The target was a BRCT domain-containing protein from Candidatus Nealsonbacteria bacterium CG08_land_8_20_14_0_20_38_20.

Target sequence: MIRNLKKLGLRFKSERQIPKRTFLKGKTFVFTGELAFITRQEAETKVRKLGGHPSSSVSKRTDFVIAGKNPGSKYKKAQKLGVKIISEQEFLNMISKESTGLMPISK

Starting nanobody sequence, numbered sequentially along the chain: QVQLVESGGGLVQPGGSLRLSCAASRSITSDDLLGWYRQAPGKERESVASHLVNGYILYADSVKGRFTISRDNAKNTVYLQMNSLKPEDTAVYYCTTGRLYSPEVSWGQGTQVTVSS

In silico complex, binder last:
């Protein structure tokens, strides 16, 4: 199976493949605050591509709240309900490992 | 606290190019996330390009194919090469940095980019 490693100088060597289109299946994500490294829309798109569900509200069934800068009431609600809160950086690390698979784009 | 100093902004005609630089006051390593963020007058801030851990790079759809982020860890510097500039790219551009497992993000003071005929 030949992988396309390119060249474009940069390259997404890994395309590919999302071998785990279901990596986040059944998981619900809520974003709050300003994101510094990815747009909110793109972050939600990546969650959907991995089988997850971005939501606009926090409940006890929310799996992760992703907090950026100056998070608002959703952050406080997550604390009150005991929902797991992670940083934007942790979220990006989580999904970038799955996005690259074995195709290290250096990517 | 990390200090970030951007440079390279200016006035340029549509279709032109600029290269922004951002110098960091501490060592930049492969554990750092680096990014460029912009804010146009009256608009919300938006991420433009990011160089993440593991070598993963993200671009906003509005700049894909025109902008390139790169880094030189030996110089503690991140760059943004901006080609085929459009009036819509007019904004203050900020450099950002963070580390995995820290909620802290450092921001520079910004450099103005104006694309106007």
């Amino acid at each position: 199976m030949i992988r396309n490693l390119k060249k474009l100088g940069l390259r997404f060597k890994s395309e590919r493949q999302i071998p785990k289109r279901t990596f986040l299946k059944g998981k619900t994500f809520v974003f709050t605050g300003e994101l510094a490294f990815i747009t909110r829309q793109e972050a939600e798109t990546k969650v959907r591509k991995l089988g997850g569900h971005p939501s606009s509200s926090v409940s006890k069934r929310t799996d992760f709240v992703i907090a950026g800068k100056n998070p608002g009431s959703k952050y406080k609600k997550a604390q009150k309900l005991g929902v797991k809160i992670i940083s934007e950086q942790e979220f990006l690390n989580m999904i970038s490992k799955e996005s690259t698979g074995l195709m290290p784009i250096s990517k | 606290q990390v200090q970030l100093v951007e440079s390279g902004g200016g006035l340029v005609q549509p279709g032109g190019s600029l290269r922004l630089s951002c110098a960091a006051s501490r060592s930049i390593t492969s554990d750092d996330l680096l990014g460029w963020y912009r804010q146009a007058p009256g608009k919300e801030r938006e991420s433009v390009a990011s160089h993440l851990v593991n070598g993963y790079i993200l671009y906003a759809d509005s700049v894909k194919g025109r902008f390139t982020i790169s880094r030189d860890n030996a110089k503690n510097t991140v760059y943004l090469q901006m080609n085929s500039l459009k009036p819509e790219d007019t904004a203050v551009y900020y450099c950002t940095t963070g580390r995995l497992y820290s909620p802290e993000v450092s921001w520079g003071q910004g450099t103005q980019v104006t694309v106007s005929s």

All structures and effects described here are computed predictions that have not been verified by measurement.

Compared with the starting design, the first reference, the variant carrying glycine 55 to isoleucine and tyrosine 56 to serine lost predicted affinity. In CDR2, Gly55 had only grazed the target, whereas Tyr56 had hydrogen-bonded to target Lys46 and rested against target Ser96. The variant could not be placed reliably, perhaps because serine lacks tyrosine's reach or isoleucine restricted the loop.

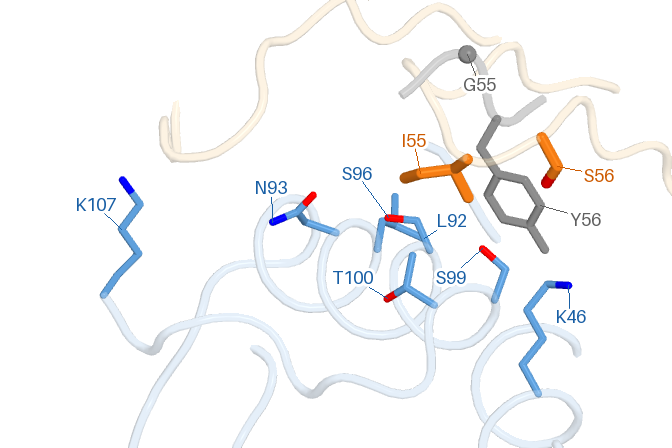
Glycine 55 to isoleucine and tyrosine 56 to serine near target Lys46 and Ser96, with old side chains gray, new ones orange and target residues blue. Dashes in these pictures mark polar contacts in a single prediction; the discussion ignores those that don't recur across predictions.

Serine 50 to alanine with glycine 98 to alanine weakened predicted complex formation and left the binding position uncertain. Gly98 in CDR3 had made little contact, but Ser50 in CDR2 had hydrogen-bonded to the backbone of target Phe37, which alanine's methyl group cannot do.

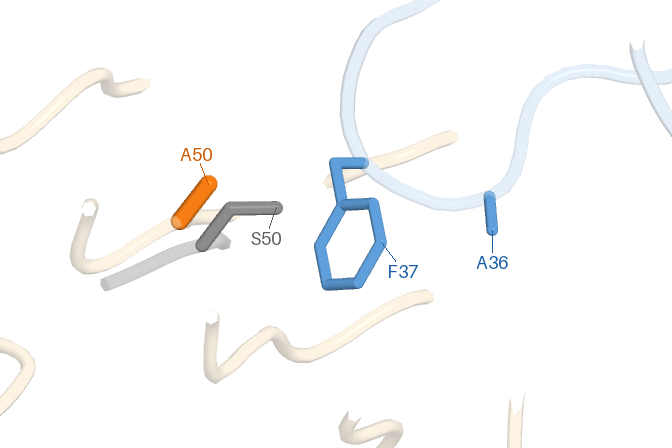
Serine 50 to alanine beside target Ala36 and Phe37.

Valine 53 to proline with arginine 99 to aspartate did not move predicted binding, and the reference was kept. Position 53 lost a faint contact with target Asn93, while binder Tyr56 reached target Thr100. Position 99 only brushed target Gln89 with either charge, which may explain its tolerance.

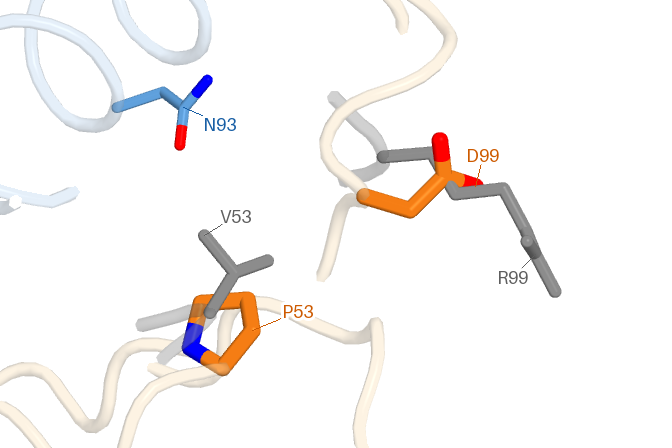
Valine 53 to proline and arginine 99 to aspartate, with target Asn93.

For leucine 34 to methionine with leucine 100 to isoleucine, predicted binding improved, and this variant became the reference. Position 34 in CDR1 remained marginal to target Phe37, and position 100 in CDR3 still lay against target Asn93. The binder's framework Tyr37 gained contact with target Glu34, but the contacts did not clearly explain the improvement.

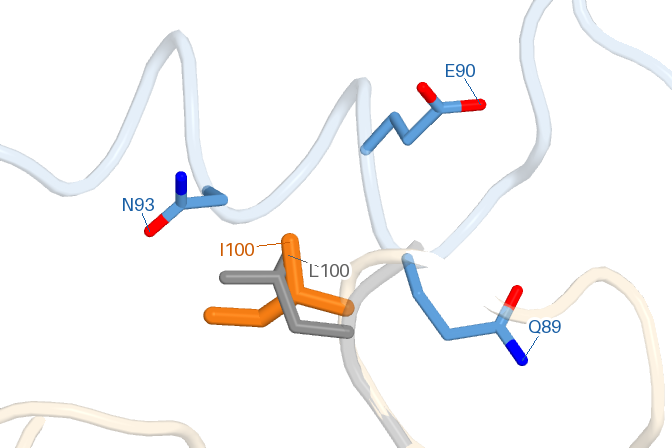
Leucine 100 to isoleucine near target Gln89, Glu90 and Asn93.

Relative to this reference, the binder carrying serine 50 to tryptophan and leucine 52 to asparagine showed a large loss of predicted affinity, with no dependable binding mode. Tryptophan probably crowded the site where Ser50 bonded to target Phe37, and polar asparagine would be a poor substitute for Leu52 against target Leu92.

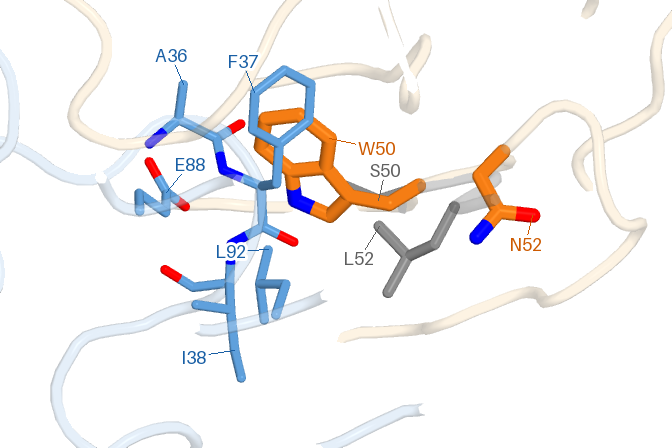
Serine 50 to tryptophan and leucine 52 to asparagine, overlaid on the earlier pose near target Phe37 and Leu92.

Leucine 33 to phenylalanine with leucine 52 to isoleucine made no difference to predicted complex formation and was not retained. In CDR1, Phe33 kept leucine's contacts with target Phe37 and Gln89 and added target Leu92, which Ile52 also touched. Binder Asn54 gained a hydrogen bond to target Ser96, while binder Trp107 left target Ala36. This patch apparently accepted nonpolar side chains of different shapes.

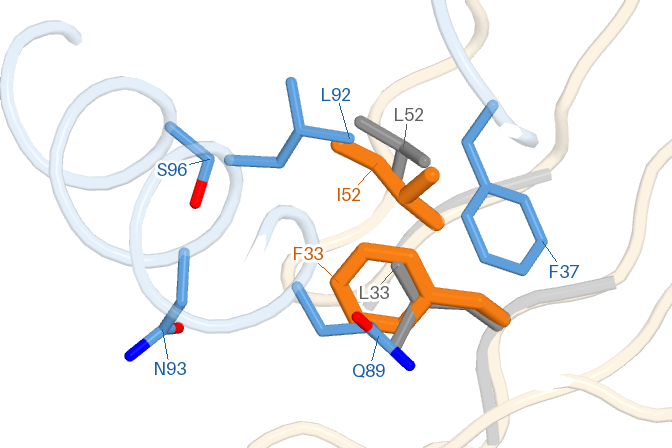
Leucine 33 to phenylalanine and leucine 52 to isoleucine near target Phe37, Gln89 and Leu92.

Serine 50 to aspartate with valine 105 to alanine severely impaired predicted binding, and no reliable complex emerged. Aspartate would bring a charge against target Phe37, while alanine would shrink the CDR3 side chain that had covered target Ala36 and Phe37.

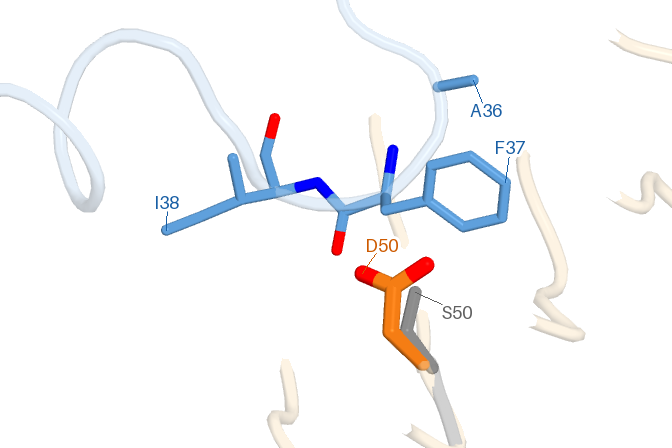
Serine 50 to aspartate, overlaid on the earlier pose near target Ala36, Phe37 and Ile38.

With valine 53 to tyrosine and arginine 99 to leucine, predicted binding worsened. Tyr53 merely skimmed target Asn93 and Ser96, and Leu99 stayed marginal to target Gln89, so neither added useful packing. Binder Tyr37 lost contact with target Glu34, but the cause of the decline was unclear.

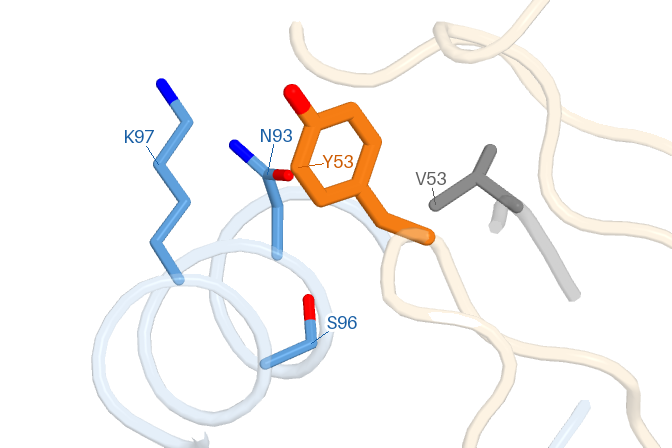
Valine 53 to tyrosine near target Asn93, Ser96 and Lys97.

Against the reference, the variant carrying isoleucine 100 to leucine and serine 102 to glycine had lower predicted affinity. Leu100 still met target Asn93 and Gly102 kept the backbone hydrogen bond to target Gln89, although binder Tyr37 again left target Glu34. Glycine may have loosened CDR3, or the reversion may have undone part of the earlier gain.

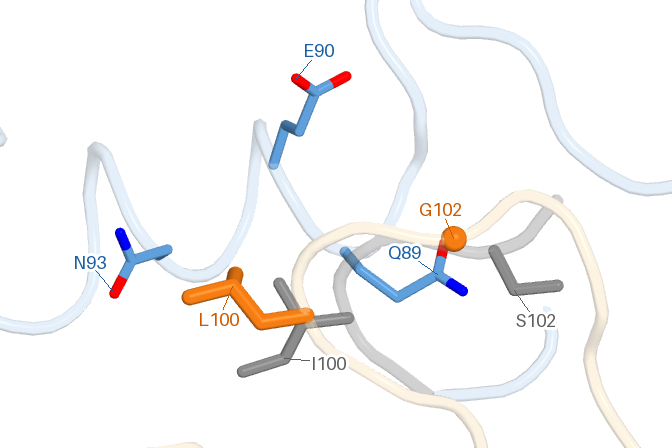
Isoleucine 100 to leucine and serine 102 to glycine near target Gln89, Glu90 and Asn93.

Arginine 99 to glutamine with valine 105 to isoleucine left predicted complex formation unchanged and was set aside. Position 99 remained peripheral, and Ile105 preserved valine's packing against target Ala36 and Phe37 while reaching target Gln89. The contact between binder Tyr37 and target Glu34 disappeared here too, suggesting that it was dispensable.

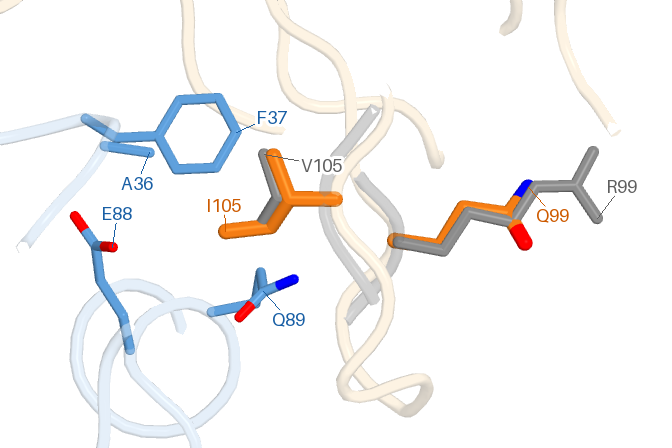
Arginine 99 to glutamine and valine 105 to isoleucine near target Ala36, Phe37 and Gln89.

Leucine 33 to arginine with glutamate 104 to aspartate greatly impaired predicted binding and left the complex poorly defined. Glu104 had bonded to target Gln89 through its backbone, which aspartate shares. A charge replacing Leu33 against target Phe37 therefore seemed the likelier cause, though it was not tested alone.

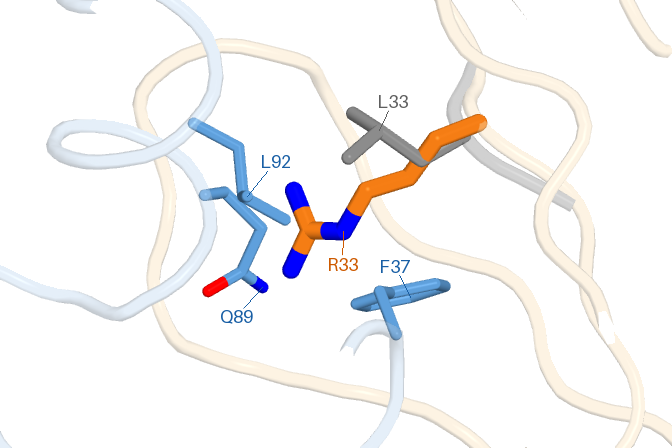
Leucine 33 to arginine, overlaid on the earlier pose near target Phe37, Gln89 and Leu92.

For tyrosine 59 to leucine with serine 102 to glycine, predicted binding declined. Position 59 in CDR2 hardly met target Glu42 in either form, and Gly102 kept its bond to target Gln89. Binder Thr96 gained a hydrogen bond to the target Ala36 backbone, and binder Tyr37 left target Glu34. A second loss with Gly102 again suggested unfavorable loop flexibility.

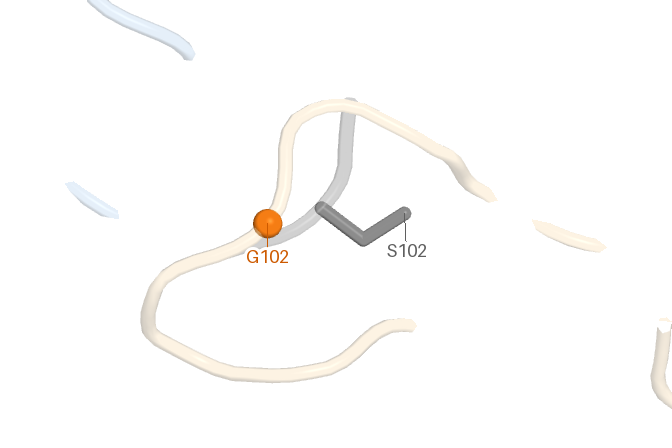
Serine 102 to glycine, with no target residue close enough to be drawn.

Compared with the reference, the binder carrying threonine 96 to methionine and isoleucine 100 to threonine lost predicted affinity and could not be positioned with confidence. Thr96 in CDR3 had lightly touched target Ala36 and Phe37, where methionine may have been too long. Thr100 offered less nonpolar surface to target Asn93.

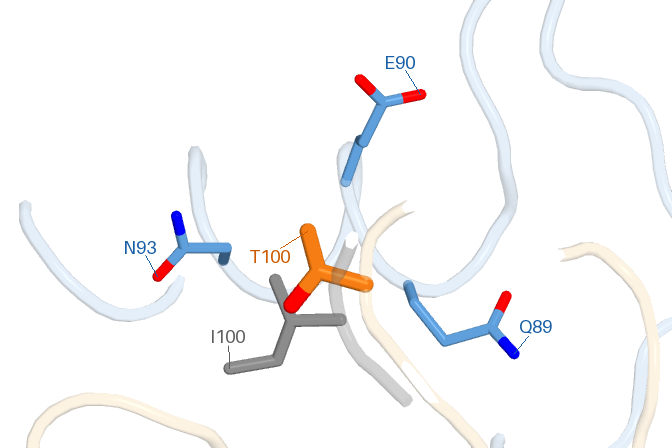
Isoleucine 100 to threonine near target Gln89, Glu90 and Asn93.

Valine 53 to proline with threonine 96 to isoleucine strengthened predicted complex formation, and both replacements entered the reference. Faint contacts became firm, Pro53 with target Asn93 and Ile96 with target Ala36 and Phe37. Isoleucine keeps threonine's branching without its hydroxyl, which plausibly suited this nonpolar patch. Binder Tyr37 left target Glu34 and bonded to the target Ala36 backbone, binder Leu52 reached target Phe37, and binder Asn54 bonded to target Ser96. Framework Ser47 lost its bond to target Phe37, but framework Arg45 escaped the like charge of target Lys69.

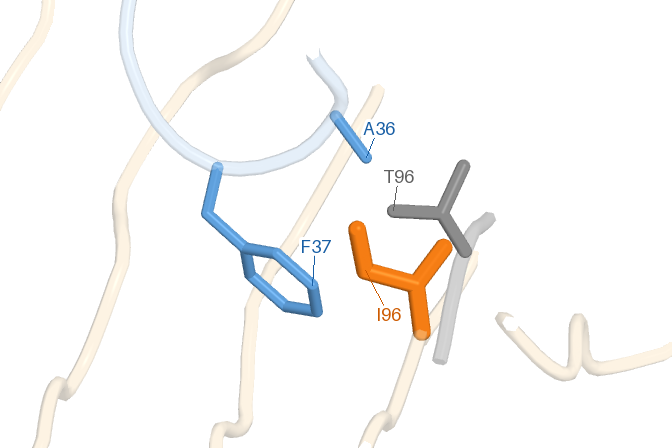
Threonine 96 to isoleucine beside target Ala36 and Phe37.

Tyrosine 56 to histidine with leucine 58 to tyrosine improved predicted binding, giving a new reference. His56 stayed against target Ser96 but gave up the hydrogen bond and packing with target Lys46. The larger Tyr58 in CDR2 kept leucine's contact with target Ile38 and extended to target Glu42. Binder Pro53 reached target Leu92, while binder Leu52 left target Phe37.

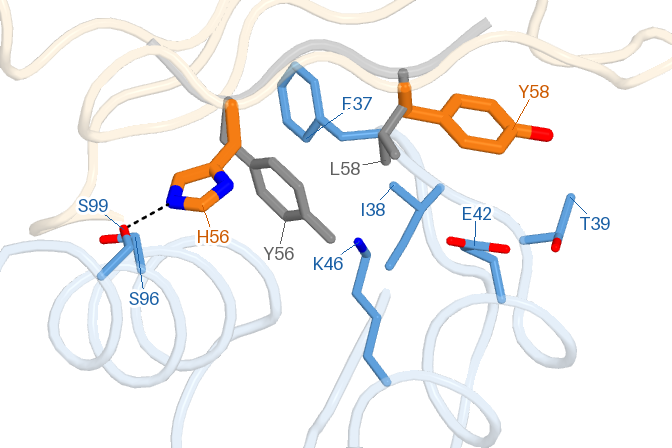
Tyrosine 56 to histidine and leucine 58 to tyrosine near target Ile38, Glu42, Lys46 and Ser96.

With glycine 55 to aspartate and histidine 56 to tyrosine, predicted binding held, and the reference stood. Position 55 made no lasting contact, while Tyr56 added target Lys46 and Ile95 to its contact with target Ser96. Binder Leu52 regained target Phe37 as binder Pro53 left target Leu92. The neutral result pointed to Tyr58 as the likelier source of the preceding gain.

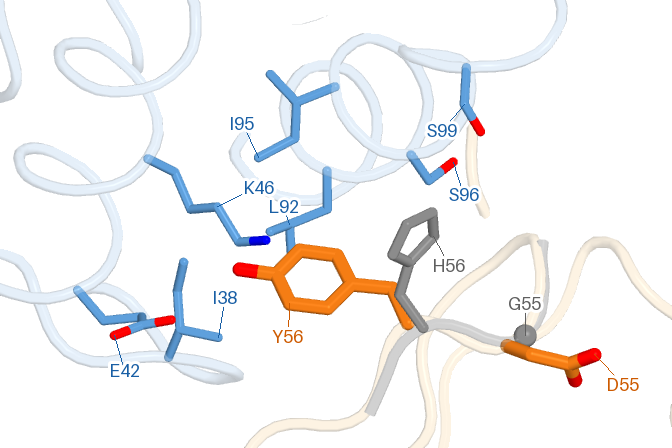
Glycine 55 to aspartate and histidine 56 to tyrosine near target Lys46, Ile95 and Ser96.

Relative to the reference, the variant carrying proline 53 to leucine and serine 102 to glycine showed reduced predicted affinity. Leu53 kept target Asn93 but traded target Leu92 for Ser96. Binder Leu52 also left target Leu92, and binder Asn54 and His56 lost packing against target Ser96. Gly102 retained its bond to target Gln89, and new hydrogen bonds from binder Asn54 and Pro103 did not compensate. Either loop may have suffered from added flexibility.

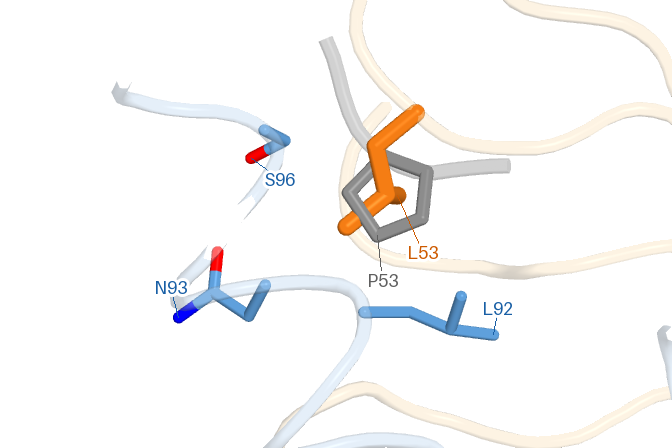
Proline 53 to leucine near target Leu92, Asn93 and Ser96.

Histidine 56 to tyrosine with arginine 99 to threonine had no effect on predicted complex formation and was not adopted. Tyr56 hydrogen-bonded to target Glu42 and lay against target Lys46, Ile95 and Ser96, while position 99 stayed marginal. Binder Pro53 again left target Leu92, so the extra contacts may only have offset that loss.

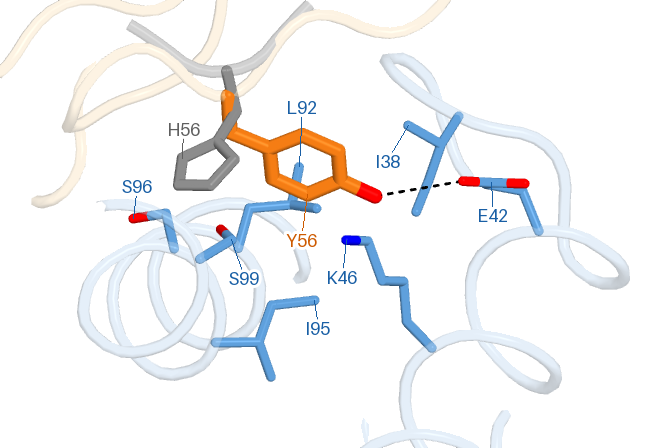
Histidine 56 to tyrosine near target Glu42, Lys46, Ile95 and Ser96.

The best design carried Met34, Pro53, His56, Tyr58, Ile96 and Ile100. It was predicted to bind far better than the starting nanobody, with moderate confidence in the modelled interface.

Final sequence: QVQLVESGGGLVQPGGSLRLSCAASRSITSDDLMGWYRQAPGKERESVASHLPNGHIYYADSVKGRFTISRDNAKNTVYLQMNSLKPEDTAVYYCITGRIYSPEVSWGQGTQVTVSS

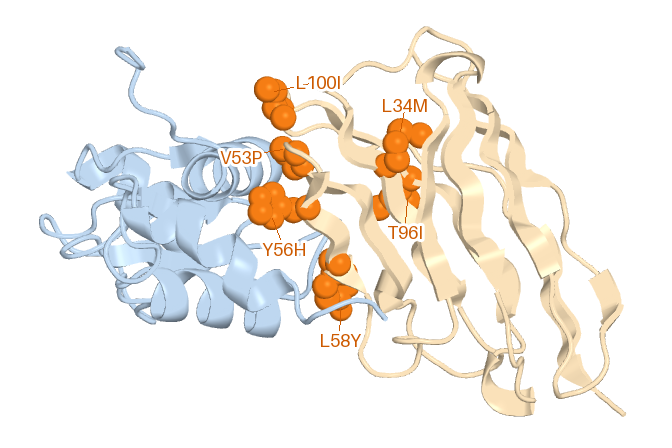
The whole final complex, with the target pale blue, the binder pale orange and side chains that differ from the start as orange spheres.

Although replacements were always paired, leaving individual roles inferred, the predictions favored nonpolar coverage of target Ala36, Phe37, Ile38 and Leu92. This came from leucine or phenylalanine at binder position 33, leucine or isoleucine at 52, isoleucine at 96, and valine or isoleucine at 105. They also favored Tyr58 across target Ile38 and Glu42, Pro53 and Ile100 against target Asn93, and histidine or tyrosine at 56 against target Ser96. Hydrogen bonds ran from binder Ser50 and Tyr37 to the backbone of the target's Leu35–Phe37 loop, from binder Asn54 to target Ser96, and from the backbone of binder Ser102 and Glu104 to target Gln89. Position 99 appeared tolerant. The predictions argued against replacing Ser50, placing charge against target Phe37, putting small or polar side chains at the nonpolar contacts, and introducing glycine at 102.